The surface this binder covers on its target, a P-loop ATPase or one domain of it, is a largely hydrophobic patch of helices and loops, bordered by arginines.

Target sequence: MKTITIFSGKGGTGKTTVAASLAVLVSKTKKIVVADCDVDAPNLGLSLGLKERDYLSSIKIRVSEKAVLIKDKCTGCRKCLNVCSFNAVNWDKKKNIPIFDNLLCEGCGTCQIVCPENAIKLKKIENATISVGKAYGFGIVSGQLKMGESGSGRIVMEVKRKAREIARKENAELILVDSAAGIGCPVIASVNGSDYVIAVTEPTPSALSDLKRSLRIVEHFNIACGIVINKHDLNKEFSNKIKRFANKNKIPILGKIPYNKEFVKALVNLKPVVVYNKKFESLFFEILSNLKK

Starting minibinder, 89 residues: MSIDLGDFNSENFEENVDMIKEELKTWSDEKLKEYIKVVVKEGKEIREIYQAKSEDSDGKRLYIIFVIMEALREVLEERGNEELLKLLN

Predicted starting complex, target first:
């Protein structure tokens, strides 16, 4: 069983749209499972047309810890006040106790360690949901982080663990991972353990810069990768710059996808573009054919 | 050798890189060279640990290494120091 991860150096490249169409096409010839690892804003299920009834299960999980005060033990010594690297500790002058800002707290435990009265504990909080659904004959596992929360790398690990569990039960040949955009713990967790990475980009200066940065992560893990240039015809100069970068670094161009309003229409209709309009199948079959090289 | 992570924001890679760059810009090439050796060695060790124990790690240590390496690369590119850039690779 192999894992292919689709990512991008920045948002807005059309990564999830590409992932949805690739998943549908691959599923015609292989048993697959799909993992939606864009846990801050999971959209793959929507792009596949999943409705509430298509979800088989949904569970809430605790993946972060936050500092909590045991009030009866606090003496008001203020030792915890200036030790927080995330500025999450404030002071209630009326009660003479610390106030922990749950939005800023990263659960590092430093305030707990410095407390002479052991008045501070780390509490696991419910901050994510893992959902399992089915689309086009394959399982999809999605994770969503609660708005404003951090710790998304562990959520991705749990989504991938669940996807591997389903893949084993169904004898799937492939796990397709749709990663978050950019660089962060969720992207690191998505890329780790992949057999191949598909980097989706577009012909803009910011997209090229972000592509270069994000591909250094892939290189650090020694994972093979290829590039898909989406909307390649909107700026031929930058498309050529991407091709030159890829050639210099011996990274294959897996395919080029033209700008076309049908992609937006397909999304609005909650369908992968290859389902919405079959004429686009050849573009995505070309990408799949180039993965084998 | 260490860098002040005062206002470090684990959610914004570009801001974190810029913060680290401000300190690194004040360092000599000799100090940067010694720091690169440490970062590359620690980065390899942290990656191996993460890959071996990924179930118990959110990858935050490895993320910090990537921030530092990118800040080093940007400073060295601005100085035009190709020799030190090769050490990062």
């Amino acid at each position: 069983m192999k894992t292919i991860t689709i990512f991008s150096g920045k948002g807005g490249t059309g990564k999830t749209t590409v992932a949805a169409s690739l998943a549908v096409l691959v599923s015609k010839t292989k048993k697959i499972v799909v993992a939606d690892c864009d846990v801050d804003a999971p959209n793959l299920g929507l792009s596949l047309g999943l409705k509430e009834r298509d979800y088989l299960s949904s569970i809430k999980i605790r993946v972060s810890e936050k500092a909590v005060l045991i009030k009866d033990k606090c003496t008001g010594c203020r030792k915890c006040l200036n030790v927080c690297s995330f500025n999450a500790v404030n002071w209630d002058k009326k009660k003479n106790i610390p106030i922990f800002d749950n939005l800023l707290c990263e659960g590092c435990g430093t305030c707990q360690i410095v407390c002479p009265e052991n008045a501070i504990k780390l509490k696991k909080i419910e901050n994510a949901t893992i959902s399992v659904g089915k689309a086009y004959g394959f399982g999809i596992v999605s994770g969503q982080l609660k708005m404003g929360e951090s710790g998304s790398g562990r959520i991705v690990m749990e989504v991938k663990r669940k996807a591997r569990e389903i893949a084993r039960k169904e004898n799937a040949e492939l796990i397709l991972v749709d990663s978050a955009a950019g660089i962060g713990c969720p992207v690191i967790a998505s890329v780790n353990g992949s057999d191949y990475v598909i980097a989706v980009t577009e012909p803009t200066p910011s997209a090229l810069s972000d592509l270069k940065r994000s591909l250094r992560i892939v290189e650090h893990f020694n994972i093979a990768c290829g590039i898909v240039i989406n909307k390649h015809d909107l700026n031929k100069e930058f498309s050529n710059k991407i091709k030159r970068f890829a050639n210099k670094n011996k990274i294959p161009i897996l395919g080029k996808i033209p700008y076309n309003k049908e992609f937006v229409k397909a999304l609005v209709n909650l369908k992968p573009v290859v389902v919405y309009n079959k004429k686009f199948e050849s573009l995505f079959f070309e990408i799949l054919s180039n993965l084998k090289k | 050798m260490s860098i002040d992570l005062g206002d470090f924001n684990s959610e914004n890679f570009e801001e974190n890189v810029d913060m680290i760059k401000e300190e690194l810009k004040t360092w000599s090439d000799e100090k940067l060279k010694e720091y690169i050796k440490v970062v590359v060695k620690e980065g390899k060790e942290i990656r191996e640990i993460y890959q071996a124990k990924s179930e118990d790690s959110d990858g935050k240590r490895l993320y910090i290494i990537f921030v530092i390496m990118e800040a080093l690369r940007e400073v060295l590119e601005e100085r035009g120091n190709e020799e030190l850039l090769k050490l990062l690779n």

Every structure and every change in binding here is computed, and none has been checked by measurement. Each step makes replacements in the working design, the best binder so far.

Q: What does G6T/Q51Y do? Binder Gly6, in a loop, grazes target Ser85, while Gln51 in helix 2 rests on target Phe221.

A: Predicted affinity falls sharply, and the starting design stays. Tyr51 reaches target Asn192 as well as Phe221, but the binder shifts and its Tyr50 loses target Ile188 and Asn192. The added ring may crowd its neighbour.

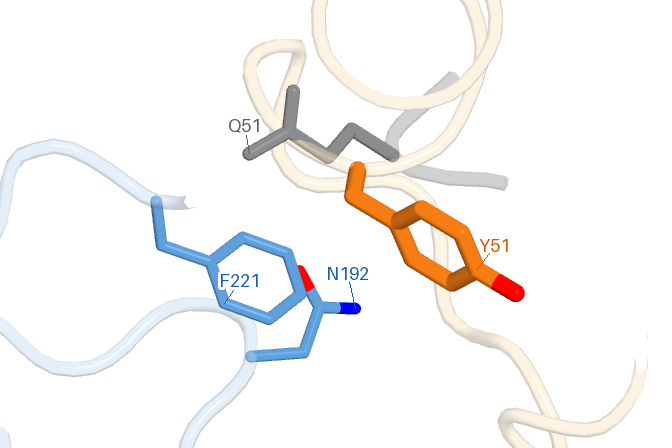
Q51Y beside target Asn192 and Phe221, with the old side chain gray, the new one orange and target residues blue. Only one of the repeated predictions is pictured each time, with dashes for its possible hydrogen bonds; the text goes by what most predictions agree on, which may be fewer bonds.

Q: How does G43I/S57A/E70R fare? Binder Gly43 in helix 2 brushes target His220. In helix 3, Ser57 brushes target Arg154 and Met157, and Glu70 forms salt bridges with target Arg213 and Arg216.

A: It is expected to hurt badly and is dropped. No reliable binding arrangement emerges. An arginine facing arginines would plausibly be repelled, though the other replacements may contribute.

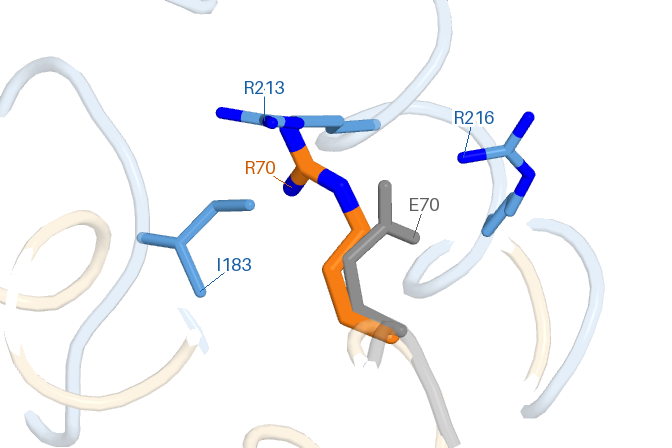
E70R with target Ile183, Arg213 and Arg216.

Q: What about D4N/D56E? Binder Asp4, in a loop, has no lasting target contact, and Asp56 in helix 3 hydrogen-bonds through its backbone to target Arg154.

A: The pair is predicted to improve binding and enters the working design. Glu56 lies against target Arg154 and hydrogen-bonds to its backbone, while binder Gly43 gains a backbone hydrogen bond to target His220. Asn4 stays unengaged, so glutamate's longer reach is the likelier cause.

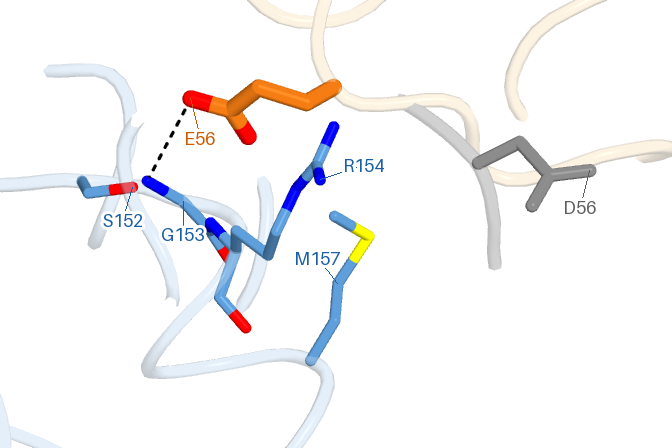
D56E with target Gly153, Arg154 and Met157.

Q: What follows from L5Q/E14Q/R47H? Binder loop residue Leu5 skims target Ser85. Glu14 in helix 1 pairs with target Arg213 near Asp210, and Arg47 in helix 2 lies on target His220 and Phe221, hydrogen-bonding to the His220 backbone.

A: A large predicted loss follows, so none is kept. The binder cannot be placed with confidence. Histidine may be too short to reproduce the arginine's backbone bond.

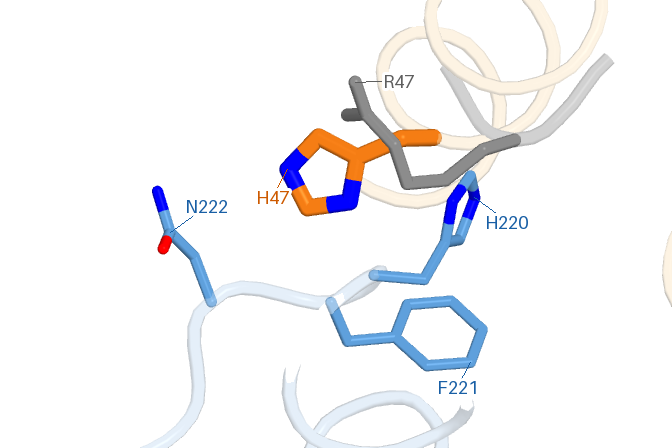
R47H with target His220, Phe221 and Asn222.

Q: And N16Y/G43S/E56D? Binder Asn16 in helix 1 has no regular partner, the Gly43 backbone bonds to target His220, and Glu56 holds target Arg154.

A: This set is predicted to be strongly deleterious and is discarded. With the modelled complex uncertain, contacts cannot say why. Shortening residue 56 or crowding position 43 could each matter.

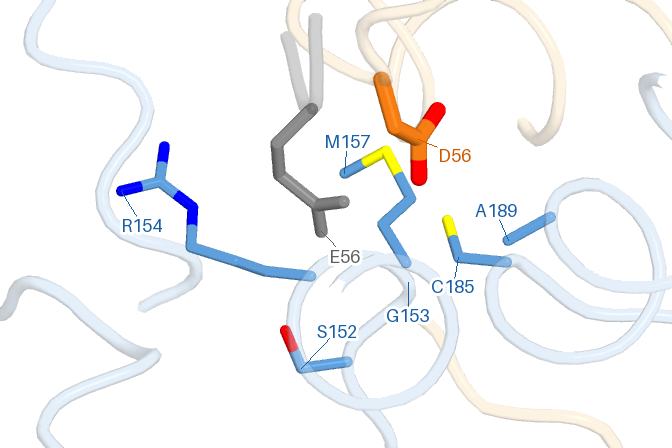
E56D with target Gly153, Arg154, Met157 and Cys185.

Q: What happens with E56D/K60W? In binder helix 3, Glu56 bonds to the backbone of target Arg154, and Lys60 leans on target Cys185.

A: Predicted affinity falls steeply, leaving the working design unchanged. Asp56 only grazes target Arg154 and Met157, and Trp60 settles on target Phe86. The lost hydrogen bond fits a need for length at position 56, although the tryptophan may share the blame.

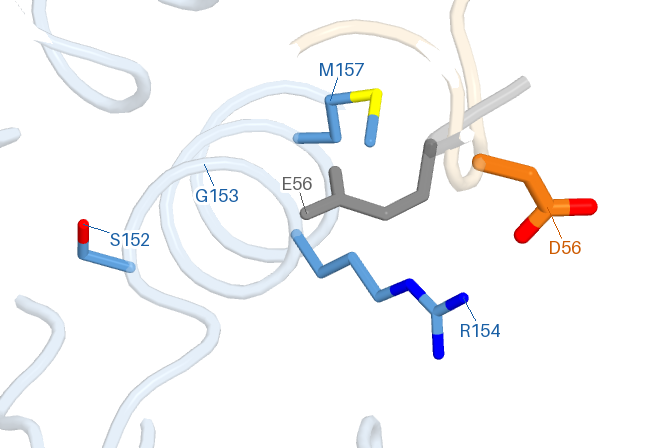
E56D with target Ser152, Gly153, Arg154 and Met157.

Q: How does E70R/R73W/E74D turn out? Along binder helix 3, Glu70 touches target Arg213 and pairs with Arg216, Arg73 sits against that same Arg216, and Glu74 just reaches Arg213.

A: It is predicted to impair binding severely and is set aside. No dependable pose is found. Any relief from removing the like charge at position 73 is probably outweighed by the charge reversal at 70.

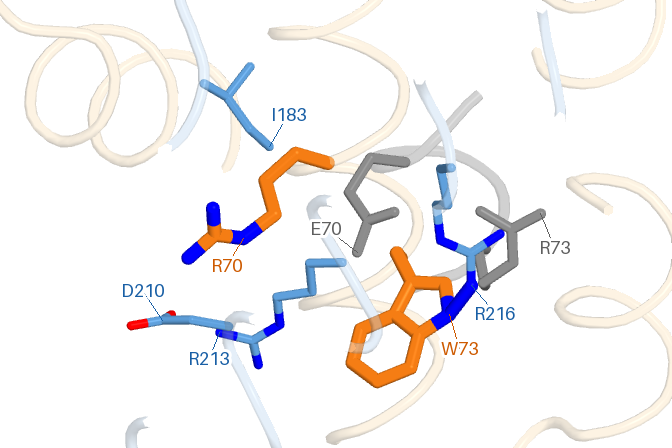
E70R/R73W with target Asp210, Arg213 and Arg216.

Q: What does E48D/Q51V bring? In binder helix 2, Glu48 makes no persistent target contact and Gln51 rests on target Phe221.

A: It brings a predicted gain, and both replacements carry forward. Val51 keeps the contact, while Asp48 remains free. A compact nonpolar side chain may suit the target's ring better than glutamine or bulky tyrosine, though valine is not tested alone.

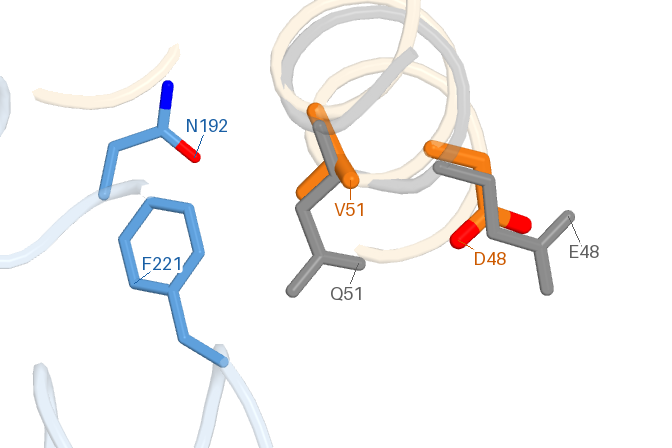
E48D/Q51V with target Asn192 and Phe221.

Q: What is the effect of E14L/E70Q? Binder Glu14 and Glu70 both form salt bridges with target Arg213, and Glu70 also with Arg216.

A: The step is expected to hurt greatly and is not adopted. The binder moves, bringing Leu14 onto target Ser64 and Arg154 and leaving Gln70 without a stable partner. Neutralising both acids probably releases it from Arg213 and Arg216.

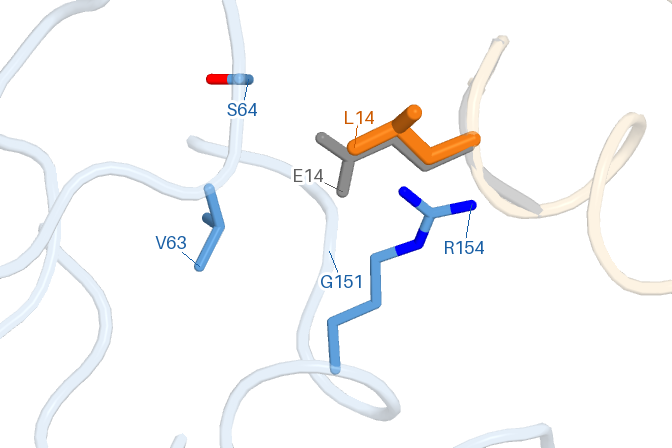
E14L with target Val63, Ser64 and Arg154.

Q: Where does D7E/G43P/K44A lead? Binder loop residue Asp7 hydrogen-bonds to target Asn87. In helix 2, the Gly43 backbone bonds to target His220, which Lys44 lightly touches.

A: It leads to a large predicted loss, and the working design stands. The binder's placement is too uncertain for contacts to be read. Proline may distort helix 2, since it cannot donate a backbone hydrogen bond.

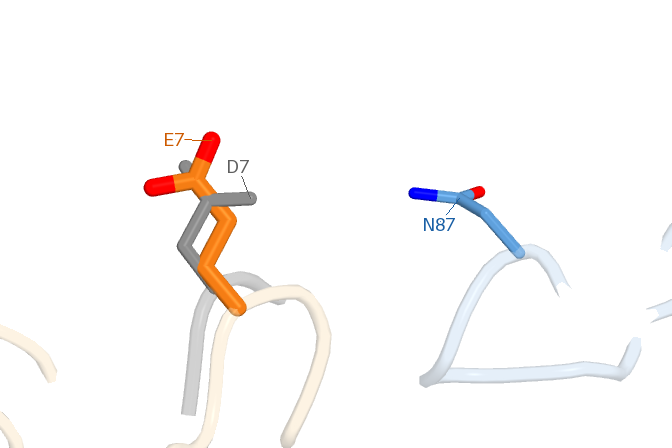
D7E with target Asn87.

Q: How about Y63I/E70K? Binder Tyr63 in helix 3 covers target Ile183, Gly184, Cys185 and Ile188, while Glu70 bridges target Arg213 and Arg216.

A: Predicted affinity falls a long way, and neither is retained. No convincing complex is modelled. Isoleucine probably covers less of the patch than a ring, and lysine brings positive charge to a positive site.

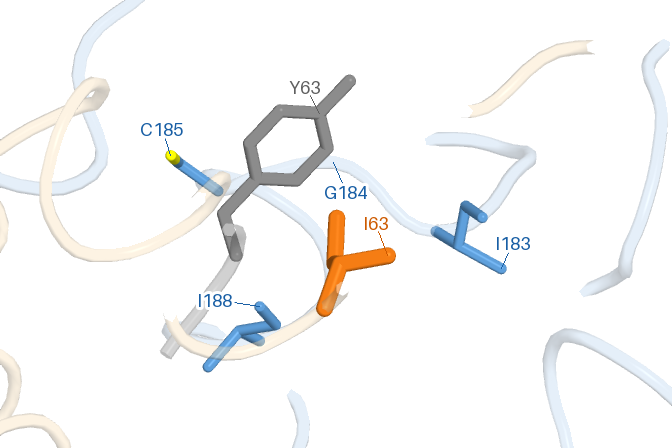
Y63I with target Ile183, Gly184, Cys185 and Ile188.

Q: What comes of R47Q/G59A? Binder Arg47 spans target His220 and Phe221, and Gly59 in helix 3 skims target Cys185 and Ile188.

A: The pair is predicted to be highly deleterious and is rejected. Gln47 keeps the bond to the target His220 backbone but leaves Phe221, and binder Gly43 loses its hydrogen bond. Ala59 contacts much what glycine does, and new contacts, such as binder Ser10 with target Glu106, do not compensate. Arginine's long stem may matter for covering the ring.

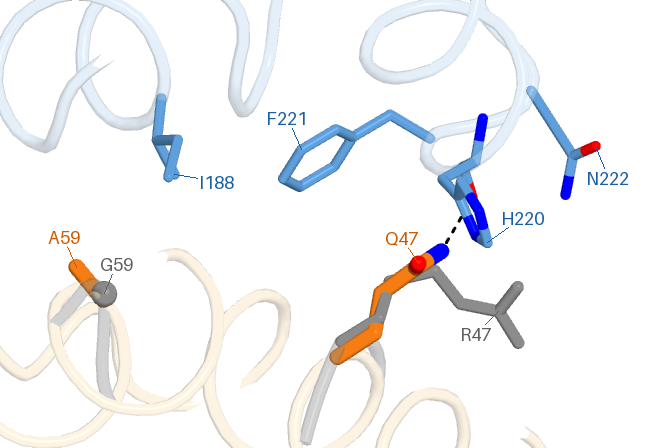
R47Q/G59A with target Ile188, His220 and Phe221.

Q: What does Y50M/E70Y change? Binder Tyr50 in helix 2 sits against target Ile188, Asn192 and Phe221, and Glu70 pairs with target Arg213 and Arg216.

A: It is predicted to impair binding heavily, so the working design holds. In a shifted pose, Met50 only brushes target Asn192, Tyr70 lies on target Arg216, and binder Gly43 and Arg47 lose their bonds to target His220. Both the ring at 50 and the charge at 70 may help position the binder.

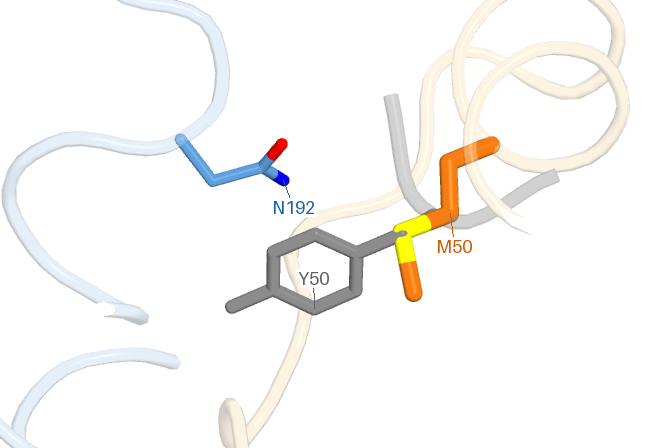
Y50M with target Asn192.

Q: How does E14A/F66Y/E74D do? Binder Glu14 and Glu74 pair with target Arg213, with Glu14 also near target Asp210. Binder Phe66 in helix 3 nestles against target Ile188, Ile217 and His220.

A: Predicted affinity rises, and the set joins the working design. Tyr66 keeps the ring's contacts, adds target Phe221 and hydrogen-bonds to His220, although binder Gly43 loses its bond there and Tyr63 leaves target Ile183. Asp74 preserves its salt bridge, while Ala14 hardly reaches target Arg213. The new hydroxyl, reduced repulsion from target Asp210, or both may account for the gain.

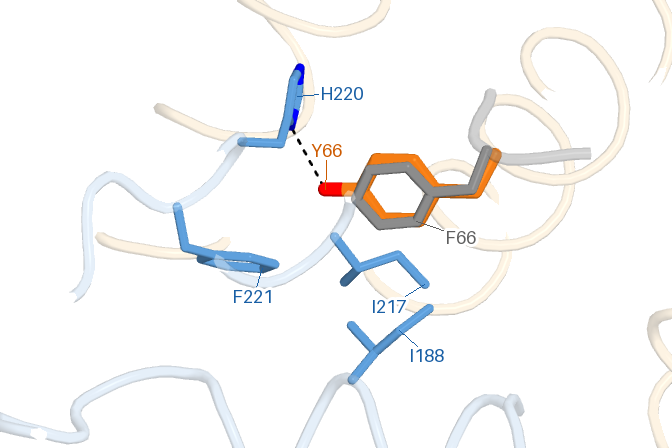
F66Y with target Ile188, Ile217, His220 and Phe221.

Q: What of F8H/Y50L? Binder loop residue Phe8 lies on target Ser85 and Phe86, with a backbone-to-backbone bond to Ser85. Binder Tyr50 meets target Ile188, Asn192 and Phe221.

A: This is expected to hurt and is left out. His8 merely grazes target Phe86. Leu50 keeps target Phe221 and bonds through its backbone to Asn192, but loses Ile188. Both smaller side chains seem to cover less nonpolar surface.

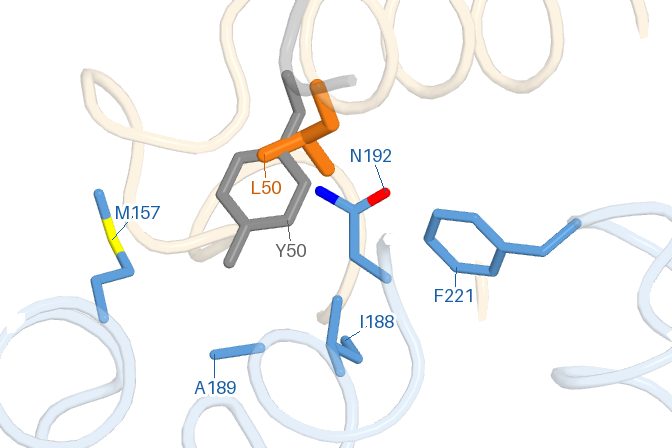
Y50L with target Ile188, Asn192 and Phe221.

Q: What results from G6S/Y66F? Binder Gly6 skims target Cys84, Ser85 and Asn87, and Tyr66 hydrogen-bonds to target His220 from the hydrophobic patch.

A: The result is a predicted loss, and the pair is not kept. Phe66 retains the packing without the hydrogen bond, though binder Gly43 regains its own. Ser6 meets target Phe86, while binder Leu5, Asp7 and Phe8 lose contacts with target Ser85 or Asn87. Either the missing hydroxyl or the disturbed loop could be responsible.

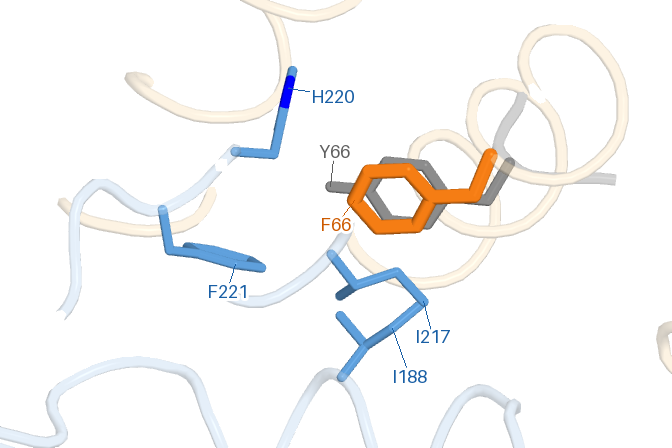
Y66F with target Ile188, Ile217, His220 and Phe221.

Q: Which design is best overall?

A: It is the one carrying D4N/E14A/E48D/Q51V/D56E/F66Y/E74D, a large predicted gain over the start.

Its sequence: MSINLGDFNSENFAENVDMIKEELKTWSDEKLKEYIKVVVKEGKEIRDIYVAKSEESDGKRLYIIYVIMEALRDVLEERGNEELLKLLN

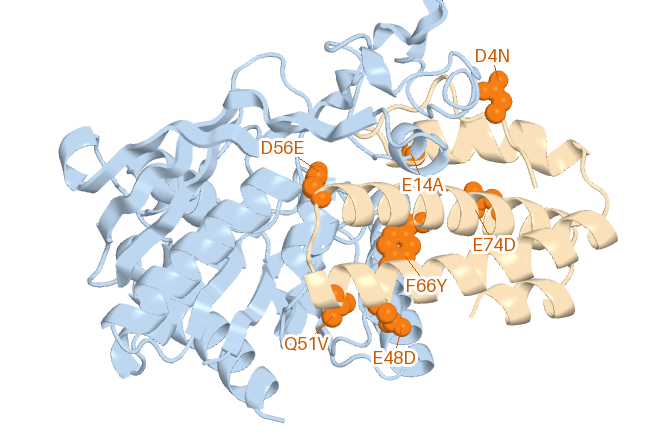
The whole final complex, with the target pale blue, the binder pale orange and side chains that differ from the start as orange spheres.

Q: What does this target want from a binder?

A: The predictions favor aromatic rings at binder positions 50, 63 and 66, around target Ile188, with tyrosine at 66 able to hydrogen-bond to target His220. Beside target Phe221, they favor a long arginine at binder position 47 and a compact valine at 51. Acids suit the positive rim: binder Glu70 and Asp74 at the target's Arg213 and Arg216 site, and glutamate rather than aspartate at 56 to reach the backbone of target Arg154. Binder Asp7 and Phe8 hold the target loop from Ser85 to Asn87.

Because replacements always come in groups, these preferences are inferences. They argue against removing or reversing the charge at binder position 70, trading the interface rings for smaller side chains, putting a bulky ring at 51, and replacing Gly6 or Gly43.